# Editing a nanobody against DsbD

The nanobody covers a patch of loops and helices on the thiol:disulfide interchange protein DsbD from Gammaproteobacteria. This surface offers a tryptophan, a valine, several leucines and backbone groups available for hydrogen bonding.

Target sequence: MGQTQAHLNFTQIKNVDELNSALAEAKGKAVMLDLYADWCVACKEFEKYTFSDPQVQSALKETVLLQANVTANNAQDKALLKQLNVLGLPTILFFNQQGQEQPEQRVTGFMDAAAFSAHLRNRQP

Starting nanobody: EVQLVESGGGLVQPGGSLTLSCAASGSISSYEFVAWYRQAPGKKRELVAGIDRIDELHYMDSVKGRFTISRDNAKNSVYLQMNSLRAEDTAVYYCAAISEEDILDMYWGQGTLVTVSS

This is the structural model for those sequences.
């Protein structure tokens, strides 16, 4: 049996206002924001090889999962990317239980399941 | 930096065909995504078709089976074959490229008008 029986469920956000609202609702839990586009090959690799892994999914069980889809590359997408200072994809941002971003914990570029699981264990709650 | 020049637009009857061409001033094989977008009057620009850097093809649902995107890396060109054209395909079509190193802005051509009308 493959690892396709479960997928991470991301809540979609479109702009910084929606991000801030989601962070406020998630107080008491860590938050992960995934910057994604349909044309991003490494983003697809993250989904196929990393987010599908049971150890990664277990490590994220108590984490609020957010995703911003910037495929259209419209003004709203560009404003979000600029406000978050995101220059490339994939980029994953992490926020602590108080809704504060931990910039040193950002993941840029593909990371396999073993490395990502280790990264998640090193997060500050 | 790359410059993109579209050509091939025009007036065509419903059911007809057109081929759009996009010539790039530099190598397109290094781009994360090369694509055709379109913008109809009064509407937002939308992705029509694209090729990512591993040659996977992307199409909006309404054009699947009718449009085919391709590229010729030796000529630094991207093509859009449009068949079975419909009135709703009327738009300015833009060629675009995204660099892996700066996803904040695509490089855009000036656009080529396609009008589908009797």
């Amino acid at each position: 049996m493959g690892q396709t029986q479960a997928h991470l469920n991301f809540t979609q956000i479109k702009n910084v206002d929606e991000l801030n609202s989601a962070l406020a609702e998630a107080k008491g839990k860590a938050v992960m924001l995934d910057l994604y586009a349909d044309w991003c090959v490494a983003c697809k690799e993250f989904e196929k090889y990393t987010f599908s892994d049971p150890q990664v999914q277990s490590a994220l069980k108590e984490t609020v999962l957010l995703q911003a889809n910037v495929t259209a590359n419209n003004a709203q997408d560009k404003a979000l990317l600029k406000q978050l200072n995101v220059l490339g994809l994939p980029t994953i941002l992490f926020f602590n239980q108080q809704g504060q971003e931990q910039p040193e914990q950002r993941v840029t570029g593909f990371m396999d399941a073993a490395a990502f699981s280790a990264h998640l264990r090193n997060r500050q709650p | 930096e790359v410059q993109l020049v579209e050509s091939g637009g025009g007036l065509v009857q419903p059911g007809g065909s057109l081929t759009l061409s996009c010539a790039a001033s530099g190598s397109i094989s290094s781009y994360e995504f090369v694509a055709w977008y379109r913008q109809a009057p009064g509407k937002k620009r939308e992705l029509v078709a694209g090729i990512d850097r591993i040659d996977e093809l992307h199409y909006m649902d309404s054009v699947k089976g009718r449009f085919t995107i391709s590229r010729d890396n030796a000529k630094n060109s991207v093509y859009l074959q449009m068949n079975s054209l419909r009135a709703e395909d009327t738009a300015v079509y833009y060629c675009a490229a995204i660099s892996e190193e700066d996803i904040l802005d695509m490089y855009w051509g000036q656009g080529t008008l396609v009008t589908v009308s009797s």

Every structure and effect on binding here is computed rather than measured, reflecting how a structure prediction model judges the interface. Numbering is sequential along each chain, and residues belong to the nanobody unless assigned to the target.

## Trial 1: D52->K/D102->I/I103->Y

Q: D52 touches target V41, and D102 grazes target L87. In CDR3, I103 nestles among target W39, L81, L87, G88 and L89, with a backbone hydrogen bond to L87. What happens when all three change?

A: Predicted binding is weaker, and the starting design remains the baseline. The variant cannot be placed reliably. Tyrosine may crowd the site, or the charge changes may be responsible.

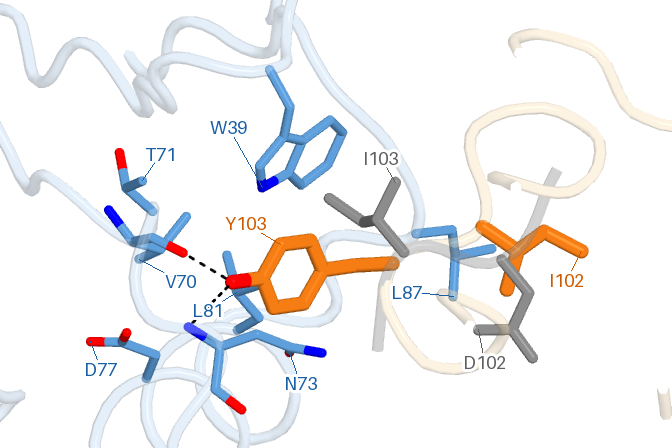
I103->Y/D102->I near target W39, N73, L81 and L87, with old side chains gray, new ones orange and target residues blue. The close-ups each come from a single predicted structure, whose polar contacts are dashed; the text follows the consensus of the predictions, so the two can differ.

## Trial 2: E32->I

Q: E32 in CDR1 rests against target W39 and hydrogen-bonds to the backbone of target V41. How does isoleucine fare?

A: The edit is predicted to be damaging and is dropped. No dependable binding geometry emerges, perhaps because this position suits an acidic side chain better than a branched hydrophobic one.

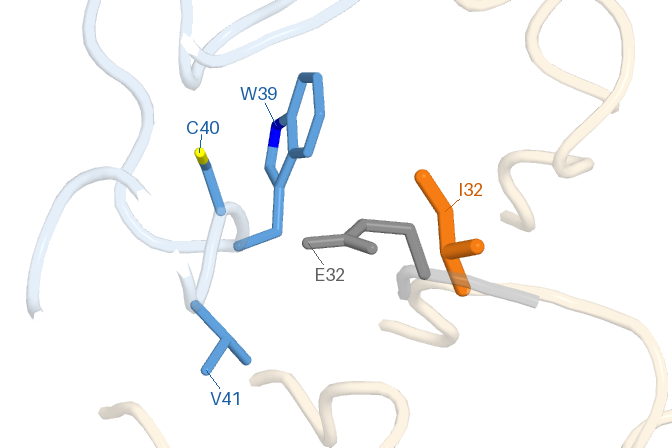
E32->I beside target W39, C40 and V41.

## Trial 3: I54->L

Q: I54 in CDR2 leans on target V41. What does its isomer leucine do?

A: It is predicted to be tolerated, without a gain, so I54 stays. Leucine still meets target V41, and L104 picks up target K78. Either aliphatic shape seems to serve.

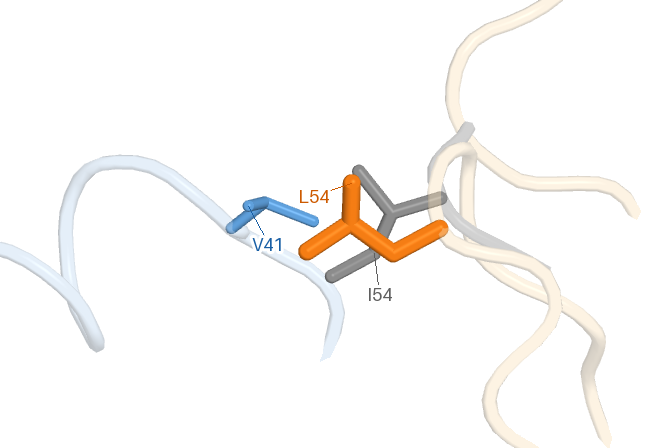
I54->L beside target V41.

## Trial 4: F33->W/H58->Y

Q: F33 in CDR1 lies against target W39, while H58 in CDR2 skims target D38, W39 and K44. What follows from enlarging both rings?

A: Predicted binding is weaker, and neither edit is kept. The binder's placement becomes uncertain. Extra bulk around target W39 is a possible cause, though this trial cannot separate the edits.

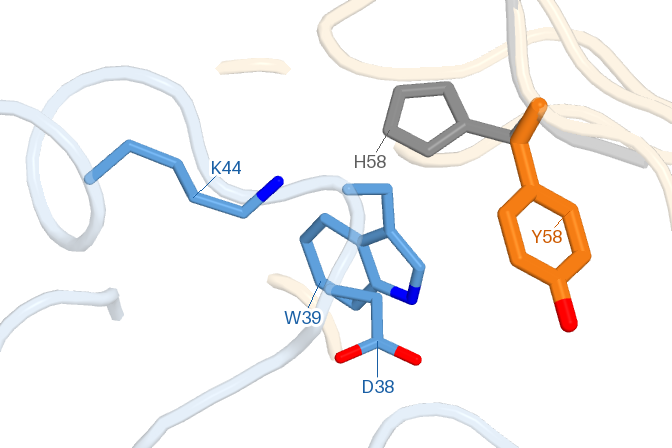
H58->Y overlaid on the earlier pose, with target D38, W39 and K44.

## Trial 5: M106->L

Q: M106 in CDR3 contacts target N73. Does a branched side chain change anything?

A: Predicted binding is about the same, so the baseline stands. Leucine keeps that contact and L104 gains target K78, suggesting that methionine's sulfur is dispensable.

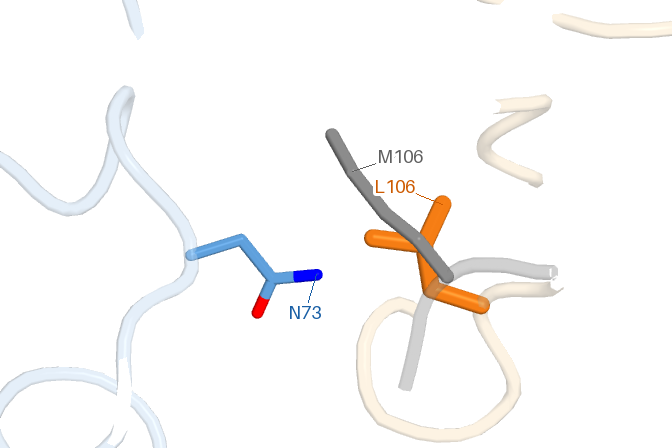
M106->L beside target N73.

## Trial 6: L57->K

Q: L57 in CDR2 has no consistent contact with the target. What is the effect of lysine?

A: Predicted binding is stronger, making this the new baseline. K57 also lacks a steady partner, but framework Y37 gains a hydrogen bond to the backbone of target A72, D52 meets target W39, and H58 meets target D38. The benefit may be indirect, through how CDR2 settles.

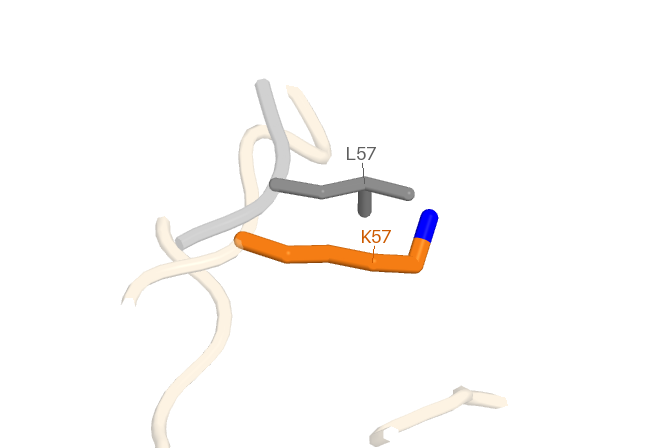
L57->K, with no target residue near enough to draw.

## Trial 7: F33->W

Q: F33 sits against target W39. What does tryptophan do on its own?

A: It is predicted to be severely damaging, and F33 stays. With no trustworthy pose to inspect, a plausible inference is that the space beside target W39 fits a phenyl ring but not the larger indole.

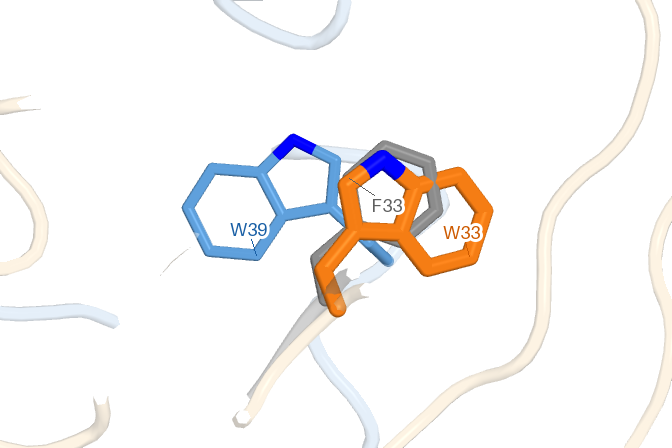
F33->W beside target W39.

## Trial 8: E56->D/D102->N

Q: E56 in CDR2 forms a salt bridge with target K44, and D102 brushes target L87. What comes of shortening one acid and neutralizing the other?

A: The pair is predicted to be advantageous and joins the baseline. D56 keeps the bridge, N102 remains marginal, and L104 gains contact with target L87. A less flexible bridge or reduced charge on CDR3 could explain it.

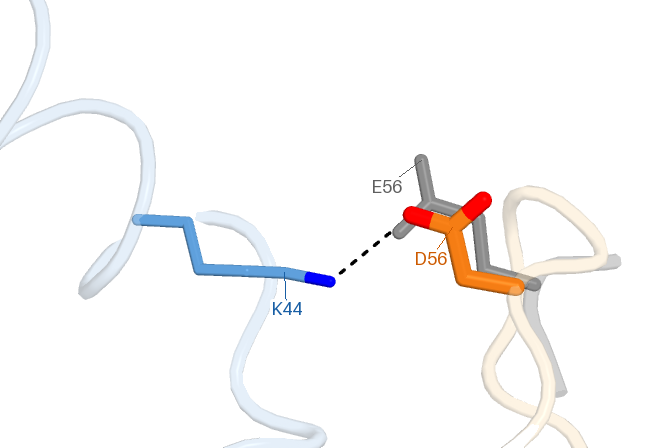
E56->D beside target K44.

## Trial 9: R53->Y

Q: R53 in CDR2 lies along target V41. How does an aromatic replacement compare?

A: Predicted binding is much weaker, so arginine remains. The model finds no convincing placement. Arginine's flexible stem may fit against the valine in a way a rigid ring cannot, or its charge may matter.

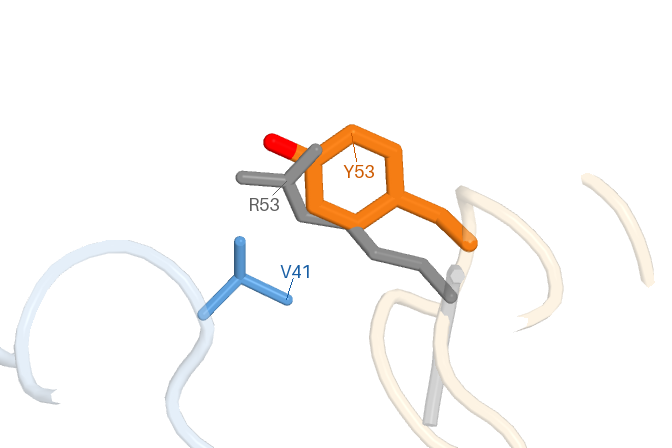
R53->Y beside target V41.

## Trial 10: H58->K/E100->T/N102->L

Q: H58 contacts target D38 and W39. In CDR3, E100 has no regular partner and N102 only grazes target L87. What does replacing them together do?

A: The set is predicted to be highly damaging and is discarded. The complex is too uncertain to read. Losing histidine's ring beside target W39 might hurt, but so might either CDR3 edit.

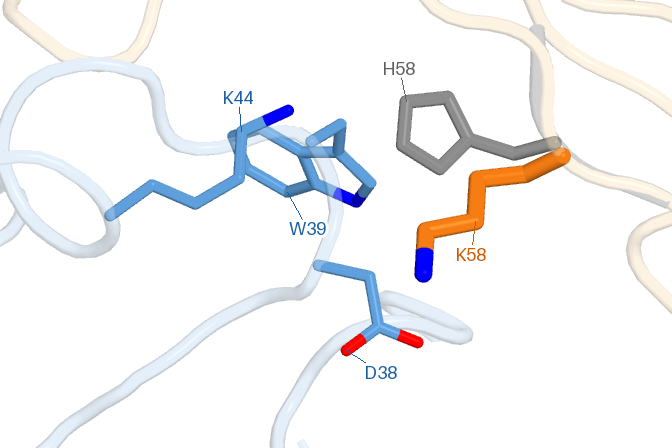
H58->K overlaid on the earlier pose, with target D38, W39 and K44.

## Trial 11: E32->I/I54->L/H58->Y

Q: E32 touches target W39, I54 touches target V41, and H58 touches target D38 and W39. How do these three familiar edits behave together?

A: Predicted binding is far weaker, leaving the baseline unchanged. All three positions keep their partners, and Y58 adds hydrogen bonds to target K44 and the backbone of target D38. I103 gains target G88 but loses its backbone hydrogen bond to target N73, while R53 leaves target V41. These losses may outweigh the new bonds.

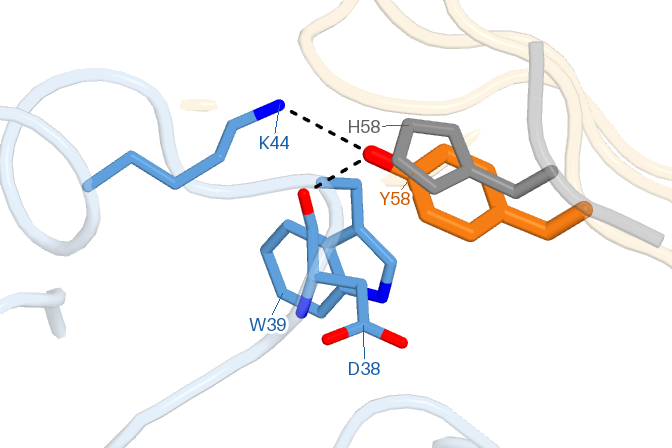
H58->Y among target D38, W39 and K44.

## Trial 12: E32->D/S99->E/E101->V

Q: E32 rests on target W39. In CDR3, S99 makes no lasting contact and E101 skims target L87. What happens when their acidic groups are rearranged?

A: Predicted binding is stronger, and all three edits carry forward. D32 only brushes target W39, E99 has no steady partner, and V101 grazes target L87 and G88. E100 gains a backbone-to-backbone hydrogen bond with target L89, although I98 loses target N73 and L104 loses target L87. CDR3 may sit more favorably, but no single edit can be credited.

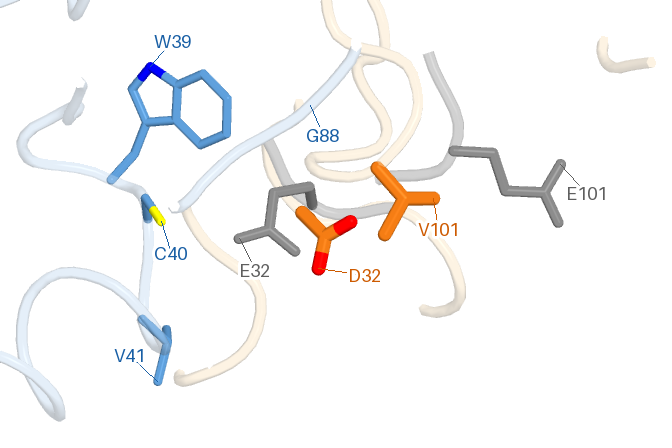
E32->D/E101->V near target W39, C40, V41 and G88.

## Trial 13: D32->I/D105->N

Q: D32 lightly touches target W39, and D105 in CDR3 has no stable contact. What if both lose their charge?

A: The pair is predicted to be damaging and is set aside. I32 settles against target W39, I98 against target N73 and N102 against target L87. However, R53 loses target V41, and E100 loses its bond to target L89. Isoleucine at position 32 is again a suspect, though D105->N may contribute.

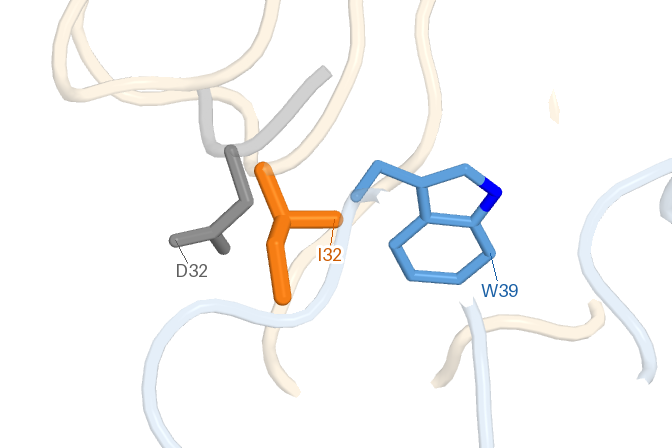
D32->I beside target W39.

## Trial 14: D52->L/D56->S/I103->F

Q: D52 and D56 both form salt bridges with target K44, and D52 also touches target W39. I103 fits among target W39, N73, L81 and L89. How does the design respond to replacing all three?

A: Predicted binding is much weaker, and the baseline holds. No reliable pose results. Neither leucine nor serine can balance the lysine's charge, and phenylalanine may be too bulky, so several causes are plausible.

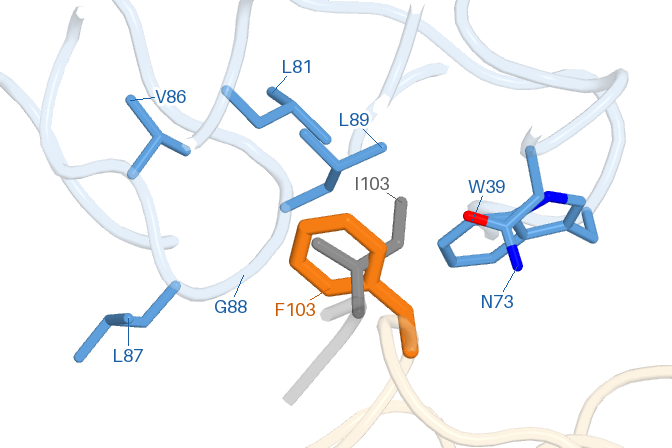
I103->F among target W39, N73, L81, L87 and L89.

## Trial 15: I103->D/L104->S

Q: I103 occupies that largely hydrophobic site, while L104 lies against target helix residues K78, L81 and K82. What do polar replacements do?

A: They are predicted to be very damaging and are not retained. The binder has no well-defined placement. Burying a charge is probably costly, and serine offers little of leucine's nonpolar surface.

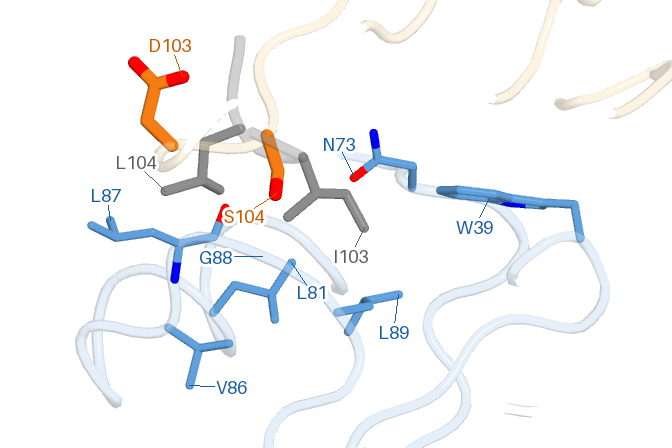
I103->D/L104->S overlaid on the earlier pose, near target W39, N73, L81 and L89.

## Trial 16: R53->L/D56->W

Q: R53 contacts target V41, and D56 pairs with target K44. What results from making both hydrophobic?

A: Predicted binding is far weaker, so both charged residues stay. W56 reaches target V41, while L53 has no steady contact. Y37 shifts its hydrogen bond from the backbone of target A72 to that of target T71, L47 loses target A72, and D52 loses target W39. The missing salt bridge and altered seating may both matter.

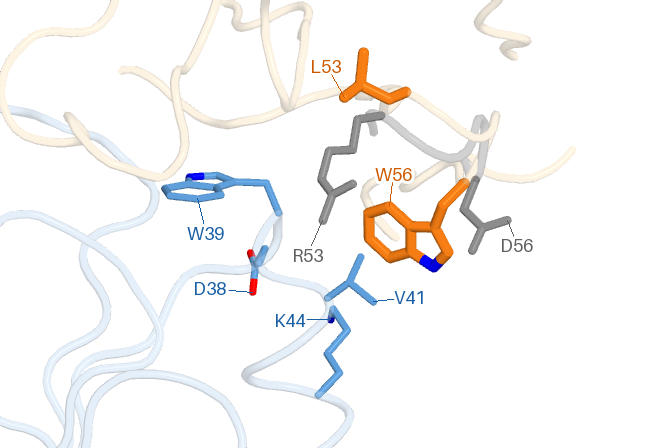
R53->L/D56->W with the old binder overlaid on the new pose, near target D38, W39, V41 and K44.

## Trial 17: F33->P/R53->G/I103->L

Q: F33 meets target W39, R53 meets target V41, and I103 fills its hydrophobic site while its backbone bonds to target N73 and L87. What does editing all three CDRs bring?

A: The combination is predicted to be severely damaging and is dropped. Its pose is unresolved. Proline and glycine remove contact surface and may reshape the loops, so leucine's own effect is unknown.

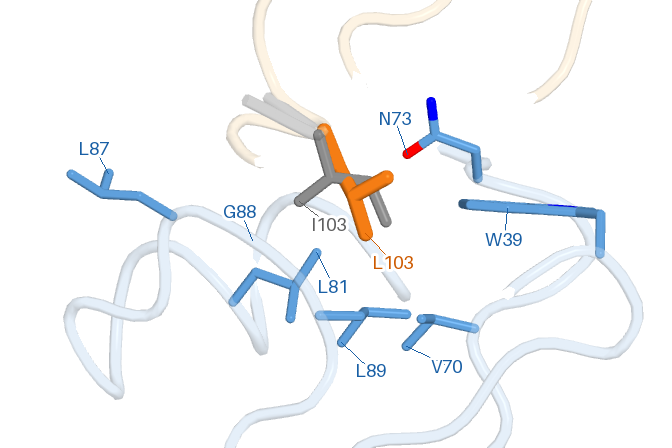
I103->L among target W39, N73, L81, L87 and L89.

## The resulting design

The best design comes from trial 12 and carries E32->D/E56->D/L57->K/S99->E/E101->V/D102->N. Its predicted binding is much stronger than the starting design's, with moderate confidence in the modelled interface.

Final nanobody: EVQLVESGGGLVQPGGSLTLSCAASGSISSYDFVAWYRQAPGKKRELVAGIDRIDDKHYMDSVKGRFTISRDNAKNSVYLQMNSLRAEDTAVYYCAAIEEVNILDMYWGQGTLVTVSS

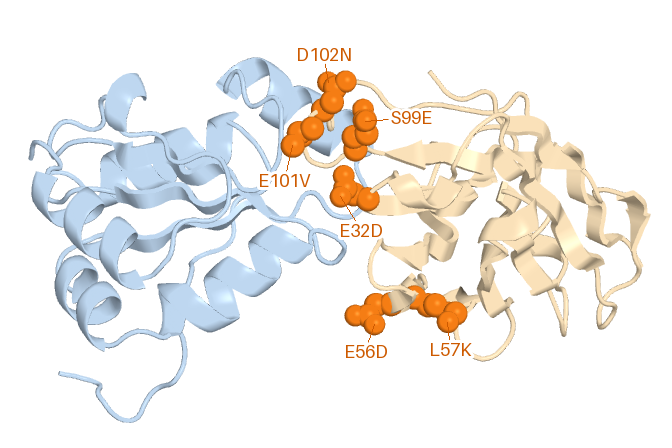
The final complex, with the target pale blue, the binder pale orange and side chains that differ from the start as orange spheres.

## What DsbD wants from a binder

The predictions favor a close fit around target W39, supplied by F33, D52, H58, I98 and I103. Aliphatic I103 and L104 cover the target's leucine-rich patch, while CDR3 backbone groups bond to target N73, L87 and L89. Acids at positions 52 and 56 pair with target K44, R53 and I54 cover target V41, and framework Y37 and L47 meet target A72. Leucine is tolerated at positions 54 and 106.

The predicted gains come with conservative or peripheral edits, of which only L57->K is tested alone. The predictions argue against tryptophan at 33, tyrosine at 53 and isoleucine at 32. They also disfavor replacing H58, I103 or L104, or removing the acids facing target K44, although that evidence comes only from combined edits.